# Changes to a minibinder against a DUF721 domain-containing protein

The target was a DUF721 domain-containing protein from Actinomycetes.

Target sequence: MANGRVFGQWSTLVGAEIAEHAQPMSLNNGELTVRASSTAWATQLRLLQRQLLARIAAGVGHGVVTRMRIQGPTAPSWRKGPKHIPGRGPRDTYG

Starting binder sequence: PINVKKLSRKTLIRLIAKVIYRKFGLENVRSELEANPEVVDEIVDMYEEEIEEVAEEEGVEPDQ

Co-folded model of the target and the binder:
């Protein structure tokens, strides 16, 4: 399958600046899922989808990637997981 | 210095399309920008300096 070529050639296909801010996550049934590093980059990538798909087809062949799905950045979840110190004990402060 | 945020939307779209072509080699972006005017403001925030450079090269004035 040509999945490895898309991932392995990502920066060549889309250019170094785009590759720095956009990470390919998966390719299934011709749908390439890409995660953007910021919401501004996600918006820009959605704007440029058609042009980027044409670039990818030129590099790895027609029919390998037929559509893109752009995900915005994933915010870390700091409300779950081990707590180190909640910041309040039996007493608040010295003052 | 040119205040790119005071340029007309039509002028900004033309300049942004040129910036995108210079940075990424991608063509035919104007129709996408025209269909998504809210995106223009985000792109201006990202590339204000590049847009200013292109505007100066083309002789664009504020309010054009």
């Amino acid at each position: 399958m040509a999945n490895g070529r898309v991932f392995g050639q990502w920066s060549t296909l889309v250019g170094a600046e785009i590759a720095e801010h956009a990470q390919p996550m998966s390719l299934n049934n011709g749908e390439l899922t890409v995660r953007a590093s910021s919401t501004a980059w996600a918006t820009q990538l959605r704007l440029l989808q058609r042009q980027l798909l044409a670039r990818i087809a030129a590099g790895v062949g027609h029919g390998v990637v037929t559509r893109m799905r752009i995900q915005g950045p994933t915010a870390p979840s700091w409300r779950k997981g081990p707590k180190h110190i909640p910041g309040r004990g039996p007493r608040d402060t010295y003052g | 210095p040119i205040n790119v945020k005071k340029l007309s939307r039509k002028t900004l779209i033309r300049l942004i399309a040129k910036v995108i072509y210079r940075k990424f080699g991608l063509e035919n972006v104007r129709s996408e920008l025209e269909a998504n005017p809210e995106v223009v403001d985000e792109i201006v925030d990202m590339y204000e300096e590049e847009i200013e450079e292109v505007a100066e090269e083309e002789g664009v004035e504020p309010d054009q």

All structures and effects on binding were computed rather than measured.

## 1. Gly25Ile + Met46Tyr

This mutant scored far below the starting design, which remained the running best. In the binder, the backbone of loop residue Gly25 had hydrogen-bonded to target Arg55, and Met46 in helix 3 had rested against target Ala40, Trp41 and Gln44. No reliable complex emerged, perhaps because one or both larger residues lacked room.

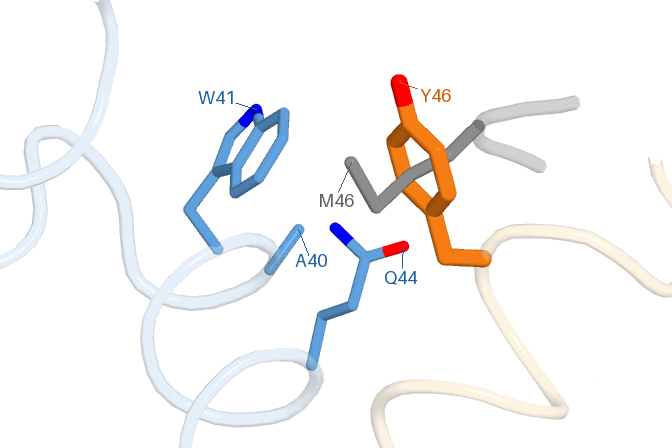
Met46Tyr overlaid on the earlier pose, with the old side chain gray, the new one orange and target Ala40, Trp41 and Gln44 blue. Only one of the repeated predictions is pictured each time, with dashes for its possible hydrogen bonds; the discussion ignores those that don't recur across predictions.

## 2. Glu32Tyr

The calculation strongly disfavored this change. Glu32, in binder helix 2, had touched target Leu47 and formed a salt bridge with target Arg50. The mutant could not be placed with confidence, suggesting that a neutral ring was a poor substitute for the carboxylate.

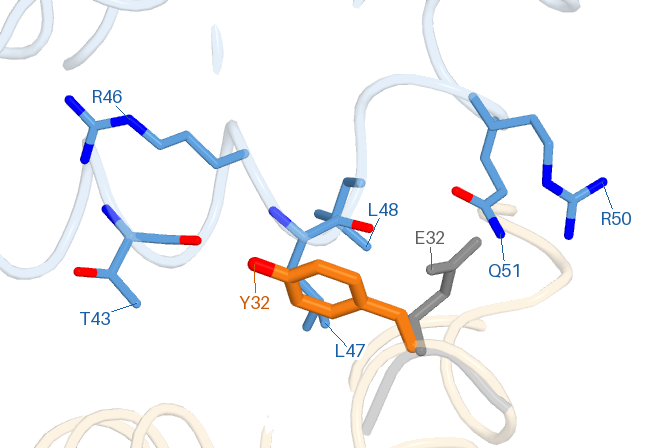
Glu32Tyr overlaid on the earlier pose, near target Leu47, Arg50 and Gln51.

## 3. Glu27Ala + Leu33Lys

A much weaker binder was expected, and its position was uncertain. Binder loop residue Glu27 had only grazed target Gln51, whereas Leu33 in helix 2 had lain against target Leu47. Placing a charge in that hydrophobic contact may have been costly, although neither change was tested alone.

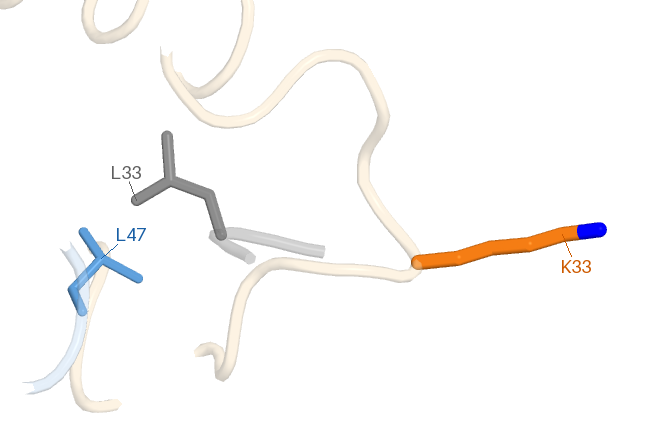
Leu33Lys overlaid on the earlier pose, beside target Leu47.

## 4. Phe24Met + Ile43Val

The mutant scored about level with the running best and was not kept. In binder helix 1, Met24 preserved phenylalanine's contacts with target Glu17, Ile18 and Trp41 and its backbone hydrogen bond to target Arg55. Val43 in helix 3 lost isoleucine's contact with target Gln44, possibly offset by new contacts from binder Glu32 and Asn36 to target Gln51 and Leu47, respectively.

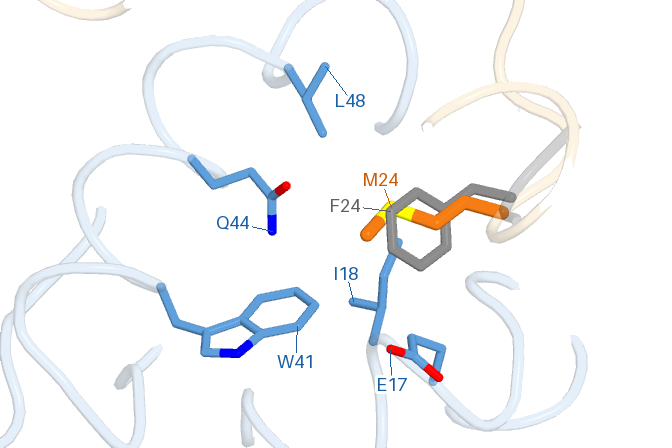
Phe24Met among target Glu17, Ile18 and Trp41.

## 5. Phe24Glu + Asn36Tyr

By the model, this mutant was far less likely to bind. It had no dependable binding mode, plausibly because a carboxylate suited neither hydrophobic Ile18 and Trp41 nor acidic Glu17 on the target. Replacing binder loop residue Asn36, which had brushed target Leu47, may also have contributed.

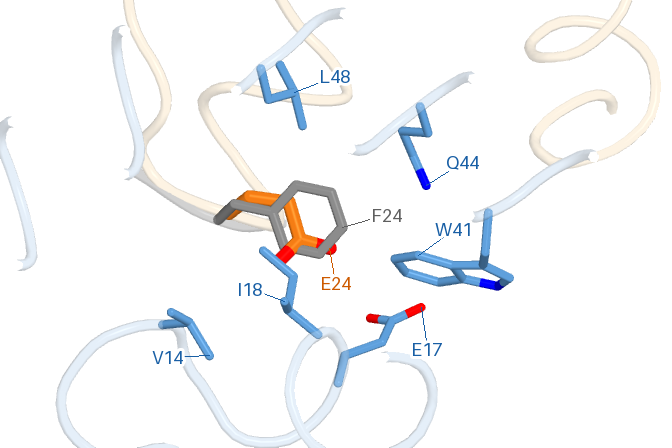
Phe24Glu overlaid on the earlier pose, near target Glu17, Ile18 and Trp41.

## 6. Glu32Ile

The modelled interface deteriorated. Isoleucine still touched target Leu47 but lost the salt bridge to target Arg50. Elsewhere, binder Asn36 gained packing against target Leu47, and binder Glu42 lost its packing against target Thr43. Together with Glu32Tyr, this suggested that the negative charge mattered here.

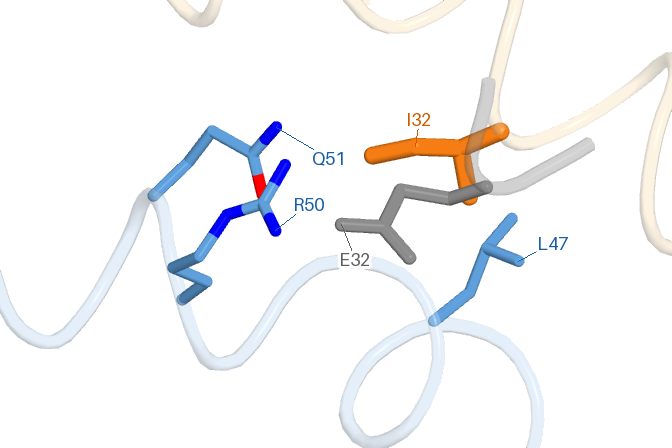
Glu32Ile beside target Leu47, Arg50 and Gln51.

## 7. Phe24Ile + Glu27Tyr

This pair scored below the running best. Binder Ile24 retained target Ile18 and Trp41 but no longer reached Glu17, while binder Tyr27 stayed marginal to target Gln51. Binder Ile43 also lost contact with target Gln44. Isoleucine's branching near the backbone may have fitted poorly, though its effect was not isolated.

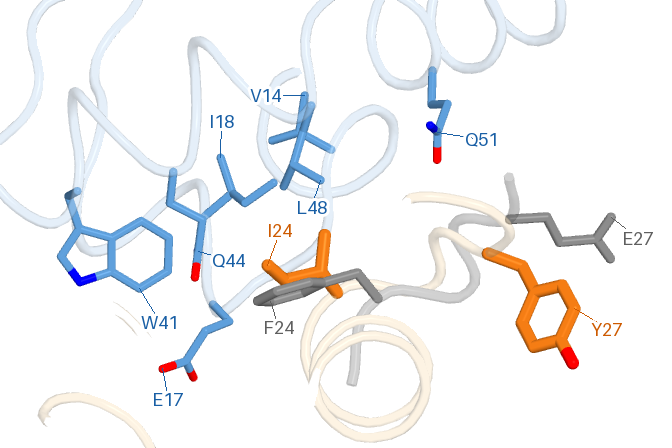
Phe24Ile and Glu27Tyr with target Glu17, Ile18, Trp41 and Gln51.

## 8. Glu27Asp

The calculation was essentially indifferent to this change, which was not retained. Either acid made only glancing contact with target Gln51, so shortening it probably mattered little. Binder Phe24 gained a contact with target Leu48 without evident benefit.

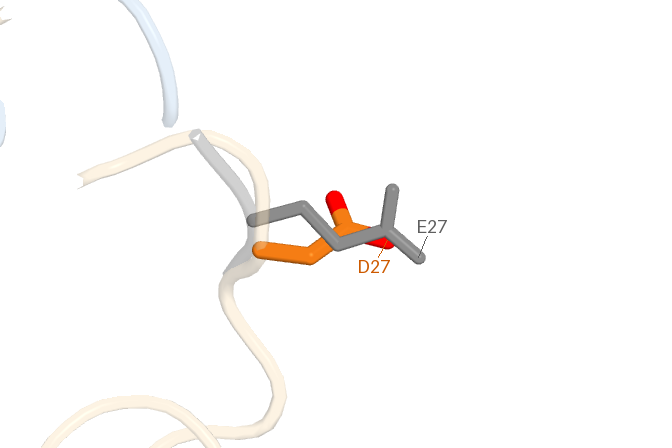
Glu27Asp, with no target residue near enough to be drawn.

## 9. Val39Leu + Ile43Tyr

These changes were heavily disfavored by the calculation. In binder helix 3, Val39 had fitted against target Thr43 and Leu47, and Ile43 against target Gln44. No convincing complex was found, possibly because this face could not accommodate the added bulk.

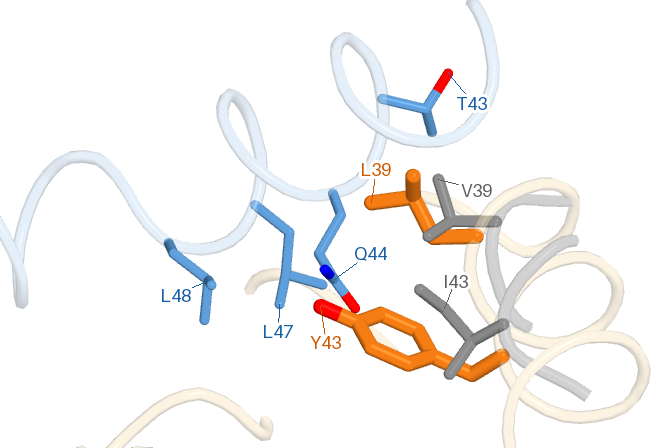
Val39Leu and Ile43Tyr near target Thr43, Gln44 and Leu47.

## 10. Glu42Ile

This mutant was expected to be a stronger binder and became the running best. Glu42, in binder helix 3, had touched and hydrogen-bonded to target Thr43. Isoleucine gave up the bond but packed against both Thr43 and Ala40 of the target. Covering their methyl groups with a nonpolar side chain apparently outweighed the loss.

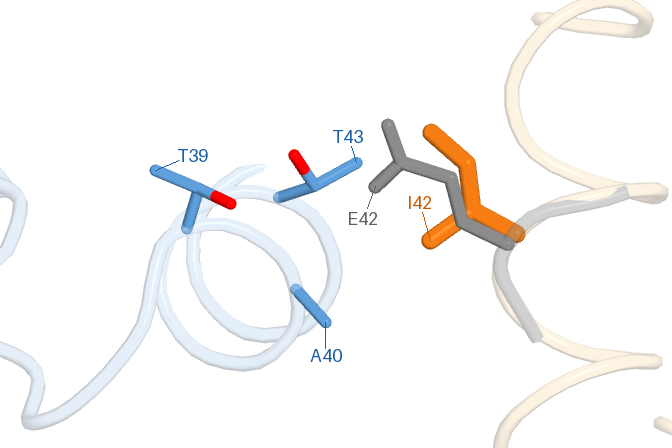
Glu42Ile beside target Thr39, Ala40 and Thr43.

## 11. Lys23Asp + Leu26Tyr

The mutant scored far below the new running best and could not be reliably positioned. Lys23 in binder helix 1 had formed a salt bridge with target Glu17, and binder loop residue Leu26 had nestled among target Leu48, Gln51 and Leu52. Charge repulsion, crowding by the ring or both could have been responsible.

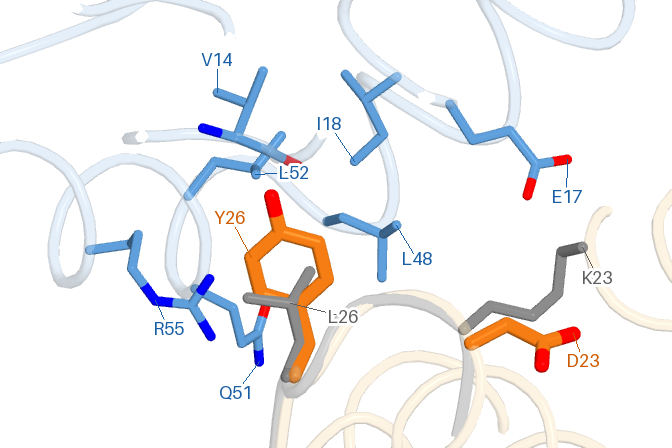
Lys23Asp and Leu26Tyr overlaid on the earlier pose, near target Glu17, Leu48, Gln51 and Leu52.

## 12. Phe24Leu + Glu27Pro

The modelled interface improved, and both changes joined Glu42Ile in the running best. Binder Leu24 kept phenylalanine's contacts, and Pro27 scarcely met target Gln51. Binder Asn28 gained a backbone hydrogen bond to target Arg50, while binder Lys23 lost its salt bridge. Proline may have steadied the loop, or leucine may have fitted better; their contributions were not separated.

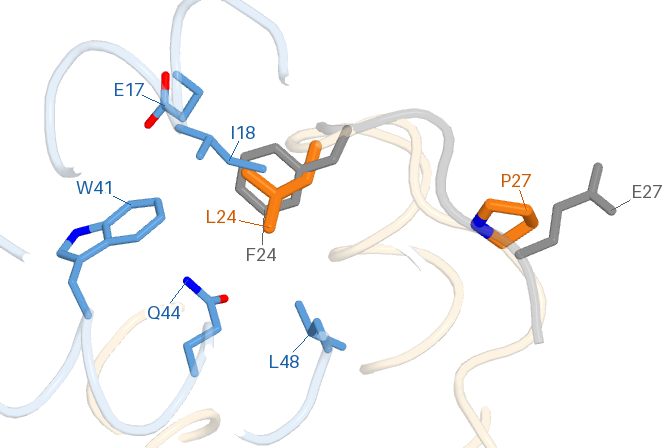
Phe24Leu and Glu27Pro with target Glu17, Ile18 and Trp41.

## 13. Pro27Gln + Glu61Pro

By the model, binding was about as likely as before, and neither change was kept. Binder Gln27 remained peripheral to target Gln51, and binder loop position 61 had no persistent target contact with either residue. The salt bridge from binder Lys23 to target Glu17 returned. Proline at position 27 thus appeared dispensable.

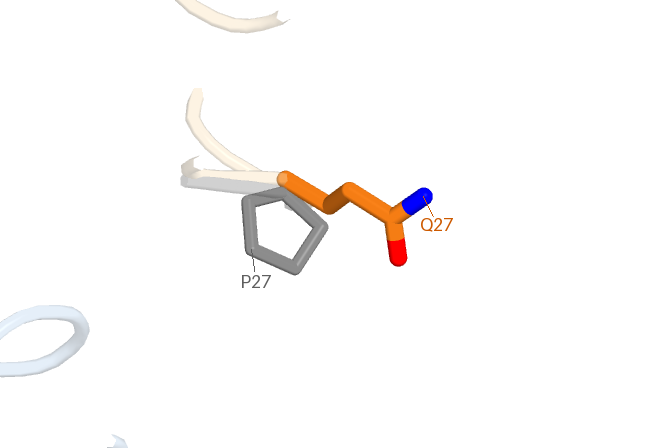
Pro27Gln, with no target residue close enough to be shown.

## 14. Lys23Asp + Val39Tyr

The modelled interface deteriorated sharply. Binder Asp23 lost lysine's faint contact with target Glu17, while Tyr39 reached target Arg46 as well as Thr43 and Leu47. However, binder Asn28 lost its bond to target Arg50, and binder Asn36 its packing against target Leu47. The ring may have displaced neighboring contacts, though the charge reversal could also have hurt.

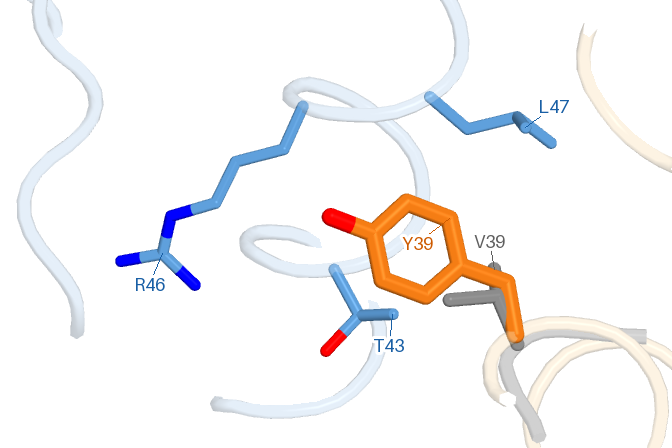
Val39Tyr against target Thr43, Arg46 and Leu47.

## 15. Leu26Met + Pro27Gln

This mutant was expected to be a far weaker binder. Binder Met26 added target Arg55 to leucine's contacts, and Gln27 gained a backbone hydrogen bond to target Gln51. Yet binder Ile20 lost target Leu48, and binder Asn28 lost its backbone bonds to target Arg50 and Gln51. The local gains seemingly came at the expense of the loop's overall fit.

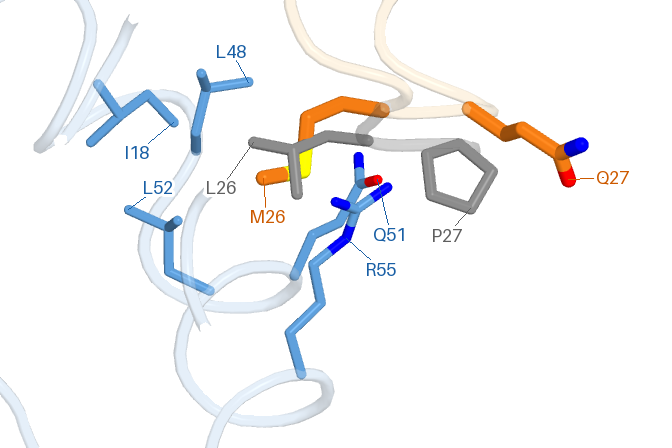
Leu26Met and Pro27Gln near target Leu48, Gln51, Leu52 and Arg55.

## 16. Leu26Arg + Tyr47Leu

Binding became much less likely by the model, which found no trustworthy arrangement. Arginine put a charge where binder Leu26 had met target Leu48 and Leu52. In binder helix 3, leucine could not reproduce the hydrogen bond from Tyr47 to target Gln44. Either might explain the result.

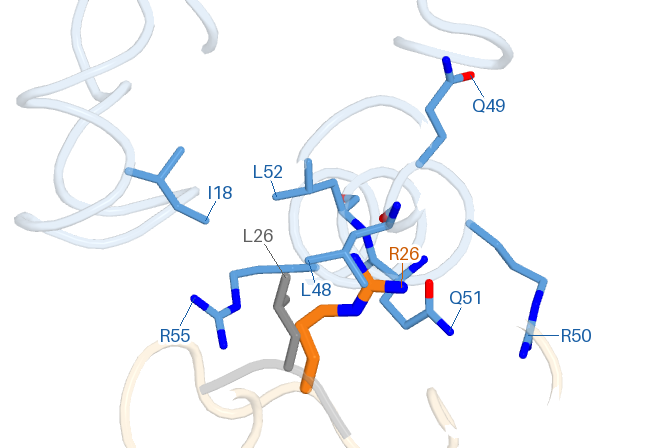
Leu26Arg overlaid on the earlier pose, among target Leu48, Gln51 and Leu52.

## 17. Ile43Phe

The mutant scored below the running best. Binder Phe43 kept the contact with target Gln44 and added target Leu47, but binder Asn28 lost its bond to target Arg50, and binder Val29 its contact with target Gln51. The larger ring may have shifted the binder enough to loosen these contacts.

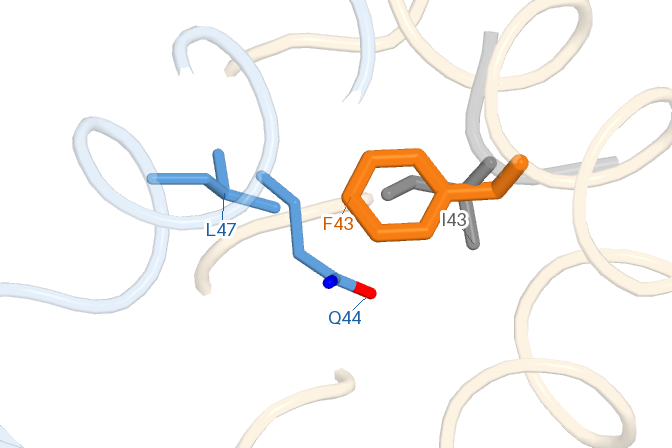
Ile43Phe against target Gln44 and Leu47.

## Final design and preferences of the target

The best design carried Phe24Leu + Glu27Pro + Glu42Ile. It scored far above the starting design, and its interface was predicted with confidence.

Final binder sequence: PINVKKLSRKTLIRLIAKVIYRKLGLPNVRSELEANPEVVDIIVDMYEEEIEEVAEEEGVEPDQ

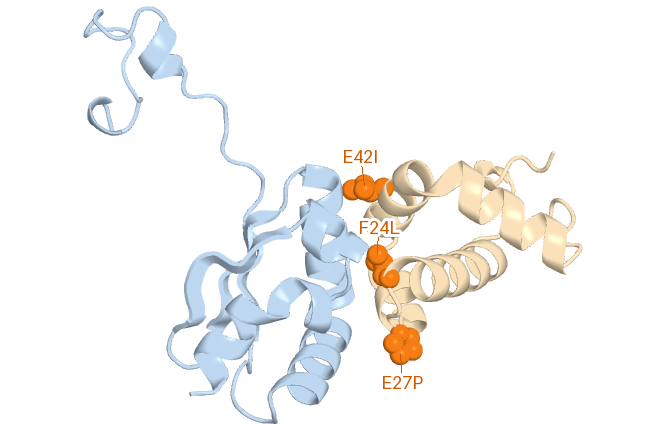
The final complex, with the target pale blue, the binder pale orange and the side chains changed from the start as orange spheres.

The predictions favored moderately sized nonpolar side chains across the binder's contact face. Binder Leu24 covered target Ile18 and Trp41; binder Ile20, Leu26 and Val29 surrounded target Leu48; and binder Leu33 and Val39 met target Leu47. Binder Ile43 and Met46 lay against target Gln44. Binder Ile42, against target Ala40 and Thr43, was the only gain traced to a single change.

The favored polar contacts were an acid at binder position 32 paired with target Arg50, a hydrogen bond from binder Tyr47 to target Gln44, and backbone bonds linking binder positions 24 and 25 to target Arg55 and position 28 to target Arg50 and Gln51. Binder position 27 tolerated several residues, and the salt bridge to target Glu17 appeared optional.

The predictions argued against removing the acid at binder position 32 or placing a ring at 43. On the less direct evidence of paired changes, they also disfavored charges at 24, 26 or 33, aspartate at 23, and longer or bulkier residues at 25, 26, 39 or 46. Enlarged side chains that gained contacts while disturbing the loop's backbone bonds were consistently disfavored.